Biochemist: The target is ribosome-binding factor A from Actinomycetota, and the binder is an antibody Fv made of a VH and a VL domain. Residues are numbered sequentially along each chain as shown.

Target sequence: MSEPNQRMRRVNSIVRAILAREVEMLDDARLNLVSITGVDTAPNLRTATVYLSALDMSGIDEVVDTLNSNTHRFQAVLGREVRMKYTPVLTFEADPAVISAERIERLLRDLGEEE

Starting VH and VL: VH: EVQLQQSGPELVKPGASVKMSCKASGYTFTLSYMHWVKQKPGQGLEWIGYILPGDGNTKYNEKFKGKATLTSDKSSSTAYMELSSLTSEDSAVYYCARRLTLAYWGQGTLVTVSA VL: DIVMTQSPATLSVTPGDRVSLSCRASQSVYQALHWYRQKSHESPRLLIKYANKLLSGIPSRFSGSGSGSDFTLSINSVEPEDVGVYYCQNNPNMLLTFGSGTKLEIK

Folding the sequences together gives this model.
Amino acid sequence: MSEPNQRMRRVNSIVRAILAREVEMLDDARLNLVSITGVDTAPNLRTATVYLSALDMSGIDEVVDTLNSNTHRFQAVLGREVRMKYTPVLTFEADPAVISAERIERLLRDLGEEE
Amino acid sequence: EVQLQQSGPELVKPGASVKMSCKASGYTFTLSYMHWVKQKPGQGLEWIGYILPGDGNTKYNEKFKGKATLTSDKSSSTAYMELSSLTSEDSAVYYCARRLTLAYWGQGTLVTVSA
Amino acid sequence: DIVMTQSPATLSVTPGDRVSLSCRASQSVYQALHWYRQKSHESPRLLIKYANKLLSGIPSRFSGSGSGSDFTLSINSVEPEDVGVYYCQNNPNMLLTFGSGTKLEIK
Repeated sequence: MSEPNQRMRRVNSIVRAILAREVEMLDDARLNLVSITGVDTAPNLRTATVYLSALDMSGIDEVVDTLNSNTHRFQAVLGREVRMKYTPVLTFEADPAVISAERIERLLRDLGEEE
Repeated sequence: EVQLQQSGPELVKPGASVKMSCKASGYTFTLSYMHWVKQKPGQGLEWIGYILPGDGNTKYNEKFKGKATLTSDKSSSTAYMELSSLTSEDSAVYYCARRLTLAYWGQGTLVTVSA
Repeated sequence: DIVMTQSPATLSVTPGDRVSLSCRASQSVYQALHWYRQKSHESPRLLIKYANKLLSGIPSRFSGSGSGSDFTLSINSVEPEDVGVYYCQNNPNMLLTFGSGTKLEIK
């Protein structure tokens, strides 16, 4: 077991804050009520995974696709606003913990509501 | 399960217009992009454009601006594409596909432009 | 505009061969590269998204690699059912571009 060092927690927090602001600035109705639930930046600063949730998880896959189509914008902002050795390649993903819980709840609801 | 059911084949004269449909089910129609793709017989795939049915926003491949018009009807969960001023170059199979990664495809609509 | 170059245009193989299909972008698309197979008289089918994420239901003999501008789809032991045309596709800025395709044939 290991936990992120102080430096990496700070990097993840800064990246999260900048990305949250930039996601809000995208004018896409499907991004309403989307939350970044975590950022995992590799210690070498070359890659980072950004985890997402949304109020309505049924559309989360398209949100993930949309954000991954815009990585150049997010990387440009990171490069401009954060003093890091490298600007990481970003990958957005649906938060797996949220996906698991929502998937179980949805399957149970669908079974109970199939009429 | 996601299903995209496209309208049947069309035989049309040069200079005419044609409007084809793509009826969607199994997901929230308004929250996912619907794309259209052209494939001439024996040839590769060309992206035409997309529509987001929730707000009607479209984006077109520059090659197809003025040729294709994308619309949708939220109440019937149906996306439409109209092709205008048809020529023999428009003879192709046209697919609808859901999501930016084009994970779900309709069966295709064959358009034949014959003098 | 991003130009997608696929090679080879046609690949003739014997069942059991290991094959690699190349897709090169004219500029970086990061990880936004997806692979499709189209069998004769069928709609295209998504095999791999984001360079290396294999879709559910696709046999494990398929894999993808690469990032930036150079990408490879590999089949570690070709089966007769793998015949078809393989396309790569990218979508930066929500603009979709397909490669010209690689036709995979059995000798």

Every structure and every binding outcome we discuss is computed; none has been measured. The first variant has glutamate in place of Met94 in VL, in CDR-L3. How does it compare with the starting design?

Structural biologist: The two are level by the score, so the starting design stays the current lead. VL Met94 packs against the target's Thr66 and makes a backbone hydrogen bond to its Ser69. Glu94 gives up both and hydrogen-bonds to target Asn70 instead. Nearby, VH Tyr33 loses a hydrogen bond to target Arg30, and VL Asn91 and Asn93 each lose a backbone hydrogen bond to Ser69. The new polar contact may roughly pay for those losses.

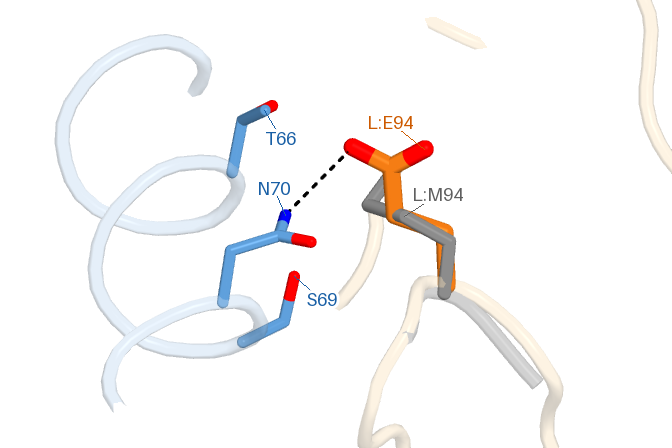
Glutamate in place of VL Met94, with the old side chain gray, the new one orange and the target's Thr66, Ser69 and Asn70 blue. Throughout, dashed lines are the polar contacts of just the one model drawn; a bond that most other predictions lack is treated as absent in the text.

Biochemist: Next is valine in place of Tyr33 in VH, in CDR-H1. What does the tyrosine do, and how does valine fare?

Structural biologist: The change is predicted to weaken binding, and the current lead is kept. Tyr33 hydrogen-bonds to the target's Asp28 and Arg30, packs on Arg30 and Glu62, and adds a backbone hydrogen bond to Glu62. The model gives no dependable placement for the valine variant, so its new contacts can't be read. A likely factor is that valine's side chain cannot form hydrogen bonds at this polar, charged spot.

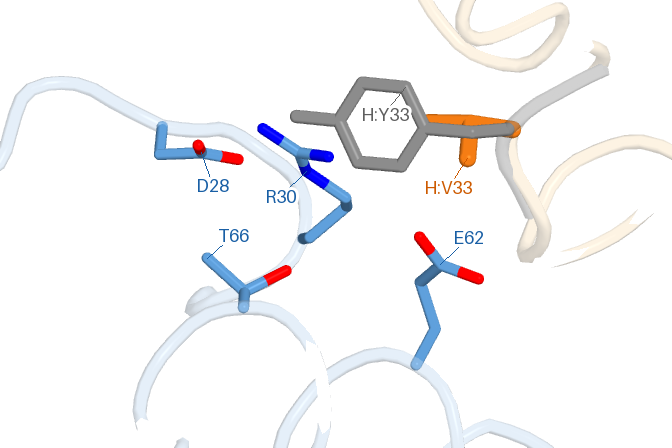
Valine in place of VH Tyr33, with the target's Asp28, Arg30, Glu62 and Thr66.

Biochemist: Now three changes together: tryptophan in place of Arg99 in VH CDR-H3, and in VL CDR-L3, phenylalanine in place of Asn93 and glutamine in place of Met94.

Structural biologist: This variant is strongly disfavored by the calculation, and the lead doesn't move. VH Arg99 forms salt bridges with the target's Asp61 and Asp65 and packs on Asp61 and Glu62. VL Asn93 pairs backbone to backbone with target Ser69, and also hydrogen-bonds to and packs on His72. Met94 has the Thr66 and Ser69 contacts already described. The variant has no reliable modelled pose. Losing a positive charge that faces acidic residues probably hurts, but the three changes can't be separated here.

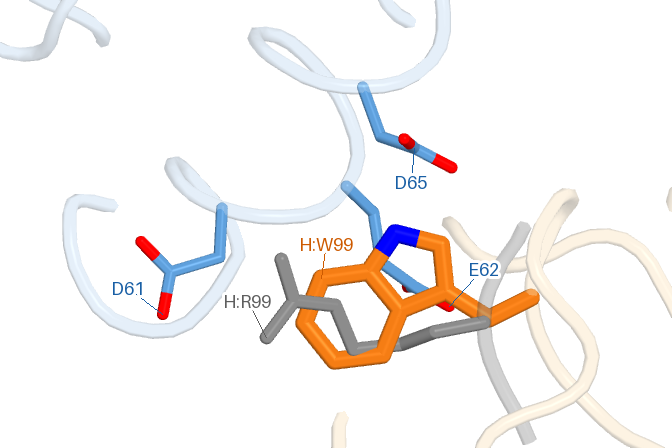
Tryptophan in place of VH Arg99, with the target's Asp61, Glu62 and Asp65.

Biochemist: What about arginine in place of Thr101 in VH, also in CDR-H3?

Structural biologist: It is far inferior by the score, and the lead stands. Thr101 only grazes target Asp65, and the arginine variant has no trustworthy pose to inspect. Charge alone would suggest attraction to Asp65, so the contacts don't explain this result.

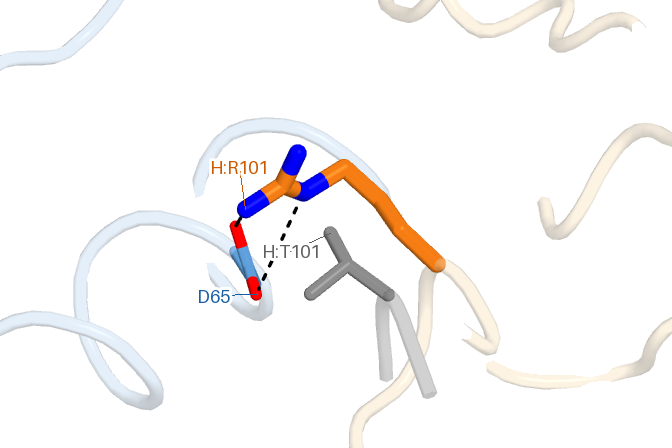
Arginine in place of VH Thr101, with the target's Asp65.

Biochemist: Then tyrosine in place of Pro92 in VL, in CDR-L3.

Structural biologist: That change is predicted to strengthen binding, and this variant becomes the current lead. Pro92 makes only marginal contact with target Ser69, whereas Tyr92 packs against His72. VH Leu100 also gains packing on Thr66. In exchange, VH Tyr33 loses its hydrogen bond to Asp28, and VL Asn91 and Asn93 each lose a backbone hydrogen bond to Ser69. The larger side chain's contact with His72 is the likeliest source of the gain.

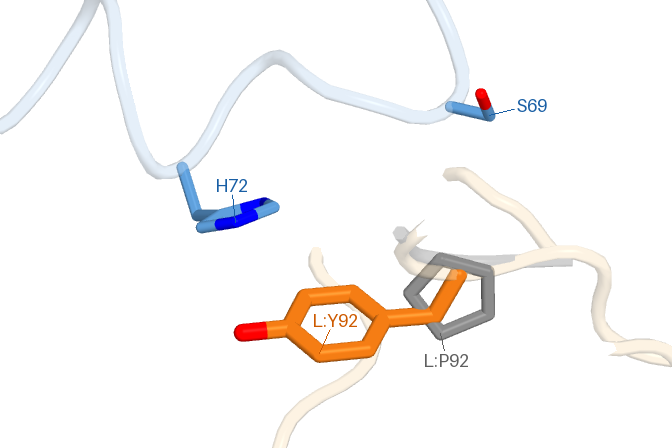
Tyrosine in place of VL Pro92, with the target's Ser69 and His72.

Biochemist: With Tyr92 in place, consider glycine for Arg99 in VH.

Structural biologist: It is expected to hurt, so the lead keeps Arg99. The salt bridges to target Asp61 and Asp65 disappear, and Gly99 has little more than a passing contact with Glu62. VL Gln31 also stops packing on Val89. There are gains in CDR-H1: VH Thr28 hydrogen-bonds to Ser58, and Leu31 packs on Arg30 and makes a backbone hydrogen bond to it. They don't appear to make up for the missing positive charge.

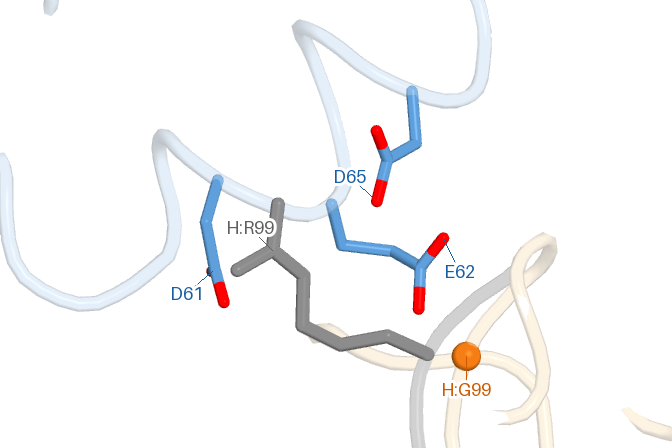
Glycine in place of VH Arg99, with the target's Asp61, Glu62 and Asp65.

Biochemist: Another triple: in VH CDR-H1, arginine in place of Ser32 and glutamate in place of Tyr33; in VL, methionine in place of Tyr92.

Structural biologist: The calculation disfavors it by a wide margin, and the lead is unchanged. In the lead, VH Ser32 hydrogen-bonds to target Glu62, Tyr33 packs on Arg30 and Glu62 with a backbone hydrogen bond to Glu62, and VL Tyr92 packs on His72. The model can't place the variant with confidence. A glutamate at VH 33 would put negative charge near target Glu62, which may contribute, though no single change can be blamed.

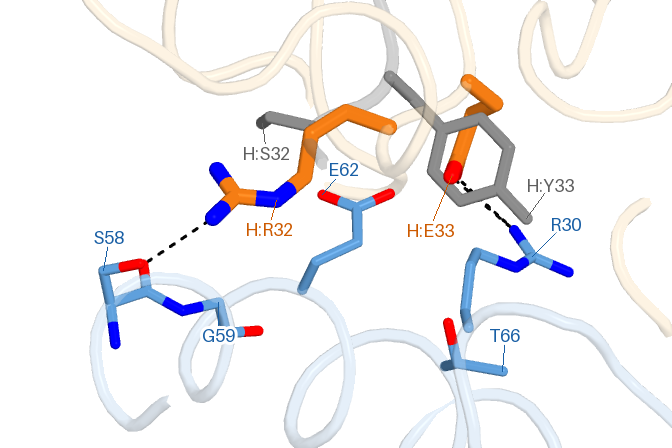
Arginine in place of VH Ser32 and glutamate in place of VH Tyr33, with the target's Arg30, Ser58, Gly59, Glu62 and Thr66.

Biochemist: Leucine in place of Tyr50 in VL, in CDR-L2?

Structural biologist: This one is favored by the calculation and becomes the current lead. Tyr50 hydrogen-bonds to target Asp65 and packs on Asn68; Leu50 keeps only the packing. Meanwhile VH Thr101 picks up a hydrogen bond to Asp65, which may offset the one that is lost.

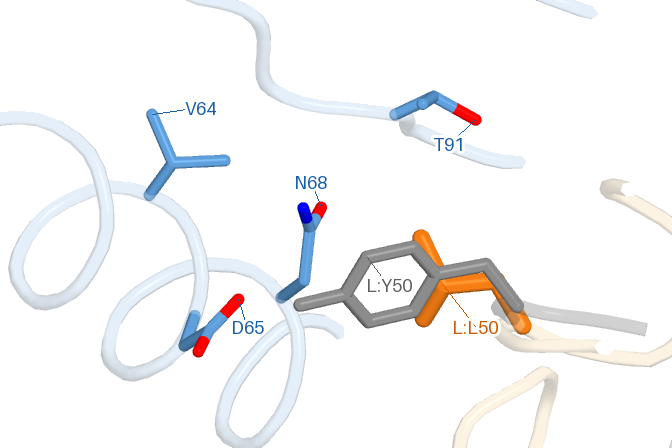
Leucine in place of VL Tyr50, with the target's Val64, Asp65, Asn68 and Thr91.

Biochemist: The next variant combines serine in place of Tyr33 and tyrosine in place of Leu52 in VH with phenylalanine in place of Tyr30 in VL. Those sit in CDR-H1, CDR-H2 and CDR-L1.

Structural biologist: Together they are predicted to boost binding, and all three enter the current lead. VH Tyr33 had a hydrogen bond to target Arg30, packing on Arg30 and Glu62, and a backbone hydrogen bond to Glu62. Ser33 keeps the backbone bond and adds one from its side chain to Glu62. VH Tyr52 packs on both Arg30 and Glu62, where Leu52 reached only Arg30. VL Phe30 still packs on His72 and Gln75.

Elsewhere in VH, Thr28 hydrogen-bonds to Ser58, Leu31 packs on Asp56 and Tyr50 hydrogen-bonds to Arg30. Ser32 and Leu100 lose hydrogen bonds to Glu62, and Arg99 no longer packs on it. Tyr52 may take over some of the packing lost with Tyr33, but the credit belongs to the set.

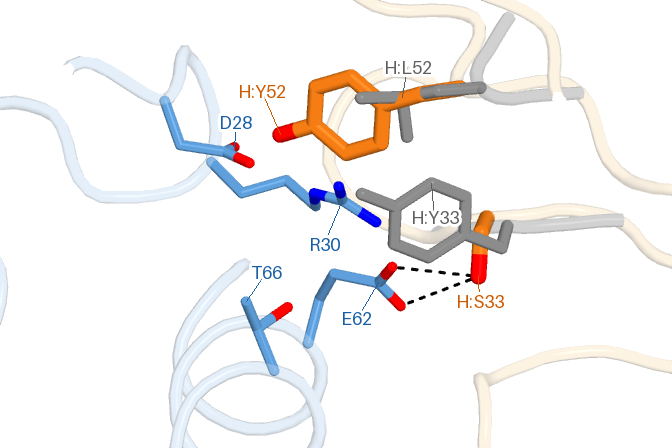
Serine in place of VH Tyr33 and tyrosine in place of VH Leu52, with the target's Asp28, Arg30, Glu62 and Thr66.

Biochemist: From there, take tyrosine in place of Ser32 and histidine in place of Arg99 in VH, plus serine in place of Ala32 in VL CDR-L1.

Structural biologist: The combination is inferior by the score and is not carried forward. It gains many contacts: VH Tyr32 packs on target Ser58, Gly59, Asp61 and Glu62 and hydrogen-bonds to the backbone of Ser58, VL Ser32 hydrogen-bonds to the backbone of Asn68, and VH Thr101 packs on and hydrogen-bonds to Asp65. But His99 replaces two salt bridges with one hydrogen bond to Asp65, and VH Thr28 loses Ser58. Weakening the charge pairing at VH 99 is a plausible cost, though not an isolated one.

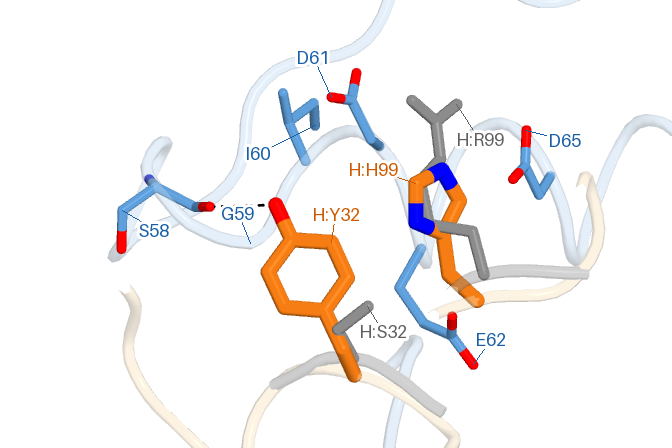
Tyrosine in place of VH Ser32 and histidine in place of VH Arg99, with the target's Ser58, Gly59, Ile60, Asp61, Glu62 and Asp65.

Biochemist: Asparagine in place of Leu100 in VH CDR-H3, on its own?

Structural biologist: It is predicted to diminish binding, and Leu100 stays in the lead. Leu100 packs on target Asp65 and Thr66, while Asn100 packs only on Asp65. The smaller hydrophobic contribution of asparagine probably matters.

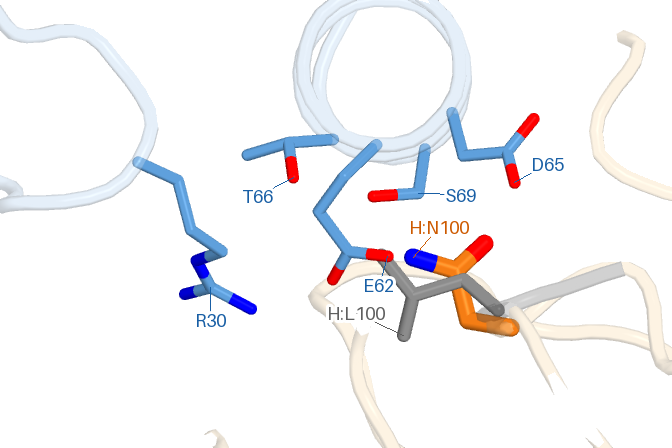
Asparagine in place of VH Leu100, with the target's Arg30, Glu62, Asp65, Thr66 and Ser69.

Biochemist: Back to Arg99 in VH, this time with tyrosine as the only change.

Structural biologist: The prediction is a large loss of binding, so the lead is retained. Arg99 here packs on target Asp61 and bridges Asp61 and Asp65. The model reaches no settled pose for the tyrosine variant. Tyrosine is big but carries no positive charge, which likely leaves the two aspartates without their partner.

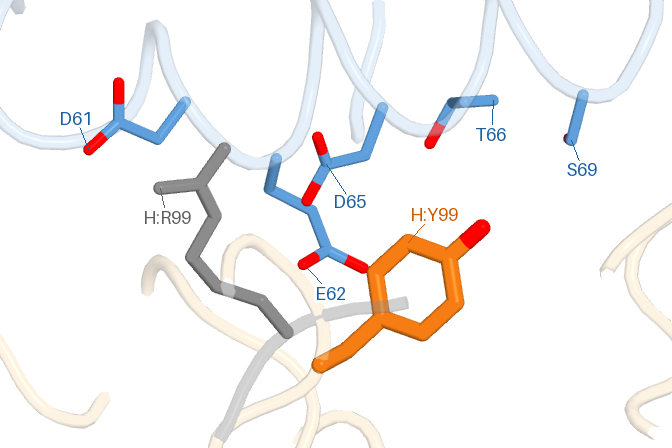
Tyrosine in place of VH Arg99, with the variant laid onto the earlier design's pose and the target's Asp61, Glu62, Asp65, Thr66 and Ser69 shown.

Biochemist: And lysine in place of Tyr92 in VL?

Structural biologist: There is essentially no change by the score, and the lead keeps Tyr92. Both side chains pack on target His72. Lysine's long carbon chain can plausibly supply that contact without an aromatic ring.

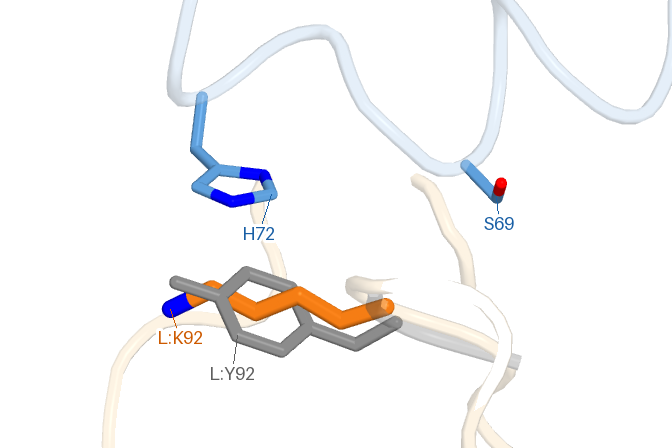
Lysine in place of VL Tyr92, with the target's Ser69 and His72.

Biochemist: Next, threonine in place of Ser33 and lysine in place of Arg99 in VH, with arginine in place of Tyr92 in VL.

Structural biologist: This set is expected to hurt badly, and none of it is adopted. Yet much of the interface survives. VH Thr33 keeps both hydrogen bonds to target Glu62 and adds packing, VL Arg92 still packs on His72, and VH Ser32 gains a hydrogen bond to Glu62. Lys99 bridges Asp65 but not Asp61, while VH Thr28 loses Ser58 and Leu31 loses Asp56. These modest losses don't account for so large a drop.

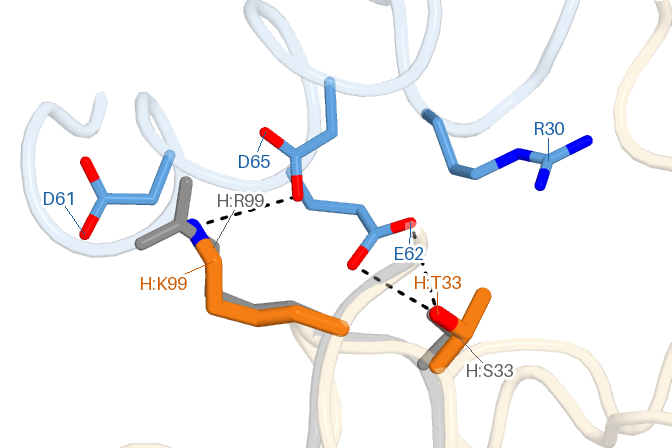
Threonine in place of VH Ser33 and lysine in place of VH Arg99, with the target's Arg30, Asp61, Glu62 and Asp65.

Biochemist: Now three in VH: phenylalanine in place of Leu31, leucine in place of Ser33 and isoleucine in place of Thr101.

Structural biologist: Binding is predicted to weaken greatly, so the lead remains. Phe31 packs on target Asp56, Ser58 and Gly59, adding Ser58 to what Leu31 reached. Ile101 packs on Asp65 with a backbone hydrogen bond, and VH Ser32 and Leu100 gain hydrogen bonds to Glu62. Leu33 packs on Arg30 and Glu62 but has lost the side-chain hydrogen bond to Glu62. Further away, VH Tyr50 loses Arg30, VL Phe30 loses Gln75, and VL Asn93 loses its backbone pairing with Ser69. A greasy side chain beside Glu62 may be part of the problem, but the changes came together.

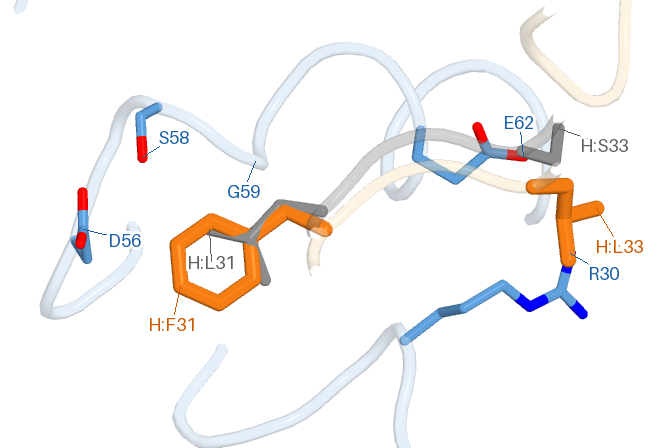
Phenylalanine in place of VH Leu31 and leucine in place of VH Ser33, with the target's Arg30, Asp56, Ser58, Gly59 and Glu62.

Biochemist: Aspartate in place of Tyr50 in VH, in CDR-H2?

Structural biologist: The score barely distinguishes it from the lead, which stays as it is. Tyr50 hydrogen-bonds to target Arg30; Asp50 holds no steady contact, and VH Lys59 now lies close to Arg30, like charge near like. The tyrosine's hydrogen bond may simply be worth little.

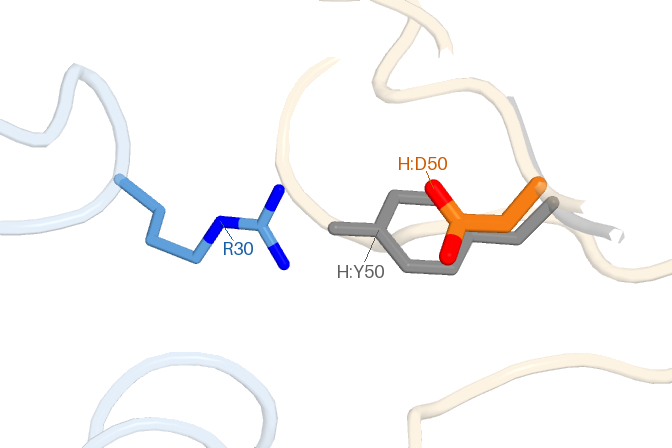
Aspartate in place of VH Tyr50, with the target's Arg30.

Biochemist: Which design finishes on top, and how far has it come?

Structural biologist: The best is the lead that has stood since the serine, tyrosine and phenylalanine set. It carries Ser33 and Tyr52 in VH, and Phe30, Leu50 and Tyr92 in VL. It is far superior to the starting design by the score, and its modelled interface is confident.

Final VH and VL: VH: EVQLQQSGPELVKPGASVKMSCKASGYTFTLSSMHWVKQKPGQGLEWIGYIYPGDGNTKYNEKFKGKATLTSDKSSSTAYMELSSLTSEDSAVYYCARRLTLAYWGQGTLVTVSA VL: DIVMTQSPATLSVTPGDRVSLSCRASQSVFQALHWYRQKSHESPRLLIKLANKLLSGIPSRFSGSGSGSDFTLSINSVEPEDVGVYYCQNNYNMLLTFGSGTKLEIK

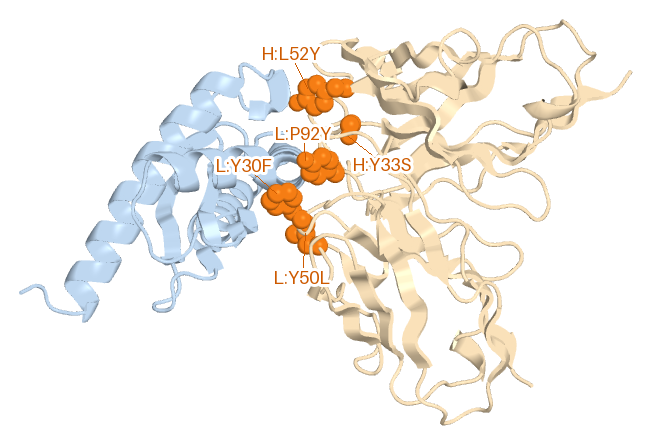
The whole final complex, with the target pale blue, the binder pale orange and the side chains that differ from the start as orange spheres.

Biochemist: So what does this target want from a binder?

Structural biologist: The predictions favor a positive charge in CDR-H3 facing the target's Asp61 and Asp65. Arg99 in VH fills that role, with VH Arg98 also bridging Asp61. Glycine or tyrosine alone at 99 is disfavored, and the variants containing tryptophan, histidine or lysine there also do worse, though other changes accompany them. Beside it, VH Leu100 suits Asp65 and Thr66 better than asparagine does.

Near Arg30 and Glu62, the favored set pairs a small polar Ser33 with an aromatic Tyr52 in VH. Valine at 33 is disfavored alone; glutamate, threonine and leucine there appear only in losing combinations, so their own effects remain uncertain. VH Tyr50 looks replaceable, at least by aspartate.

On the VL side, position 92 wants a side chain long enough to pack on His72: tyrosine improves on proline, and lysine matches tyrosine. Leucine at 50 is favored for packing on Asn68, and Phe30 packs on His72 and Gln75, although its separate effect is unknown. VL Asn93 is best left alone, given its contacts with Ser69 and His72, but its only replacement came within a triple. Avoid arginine at VH 101, and don't count contacts as proof: several variants gain them and are still predicted to bind less well.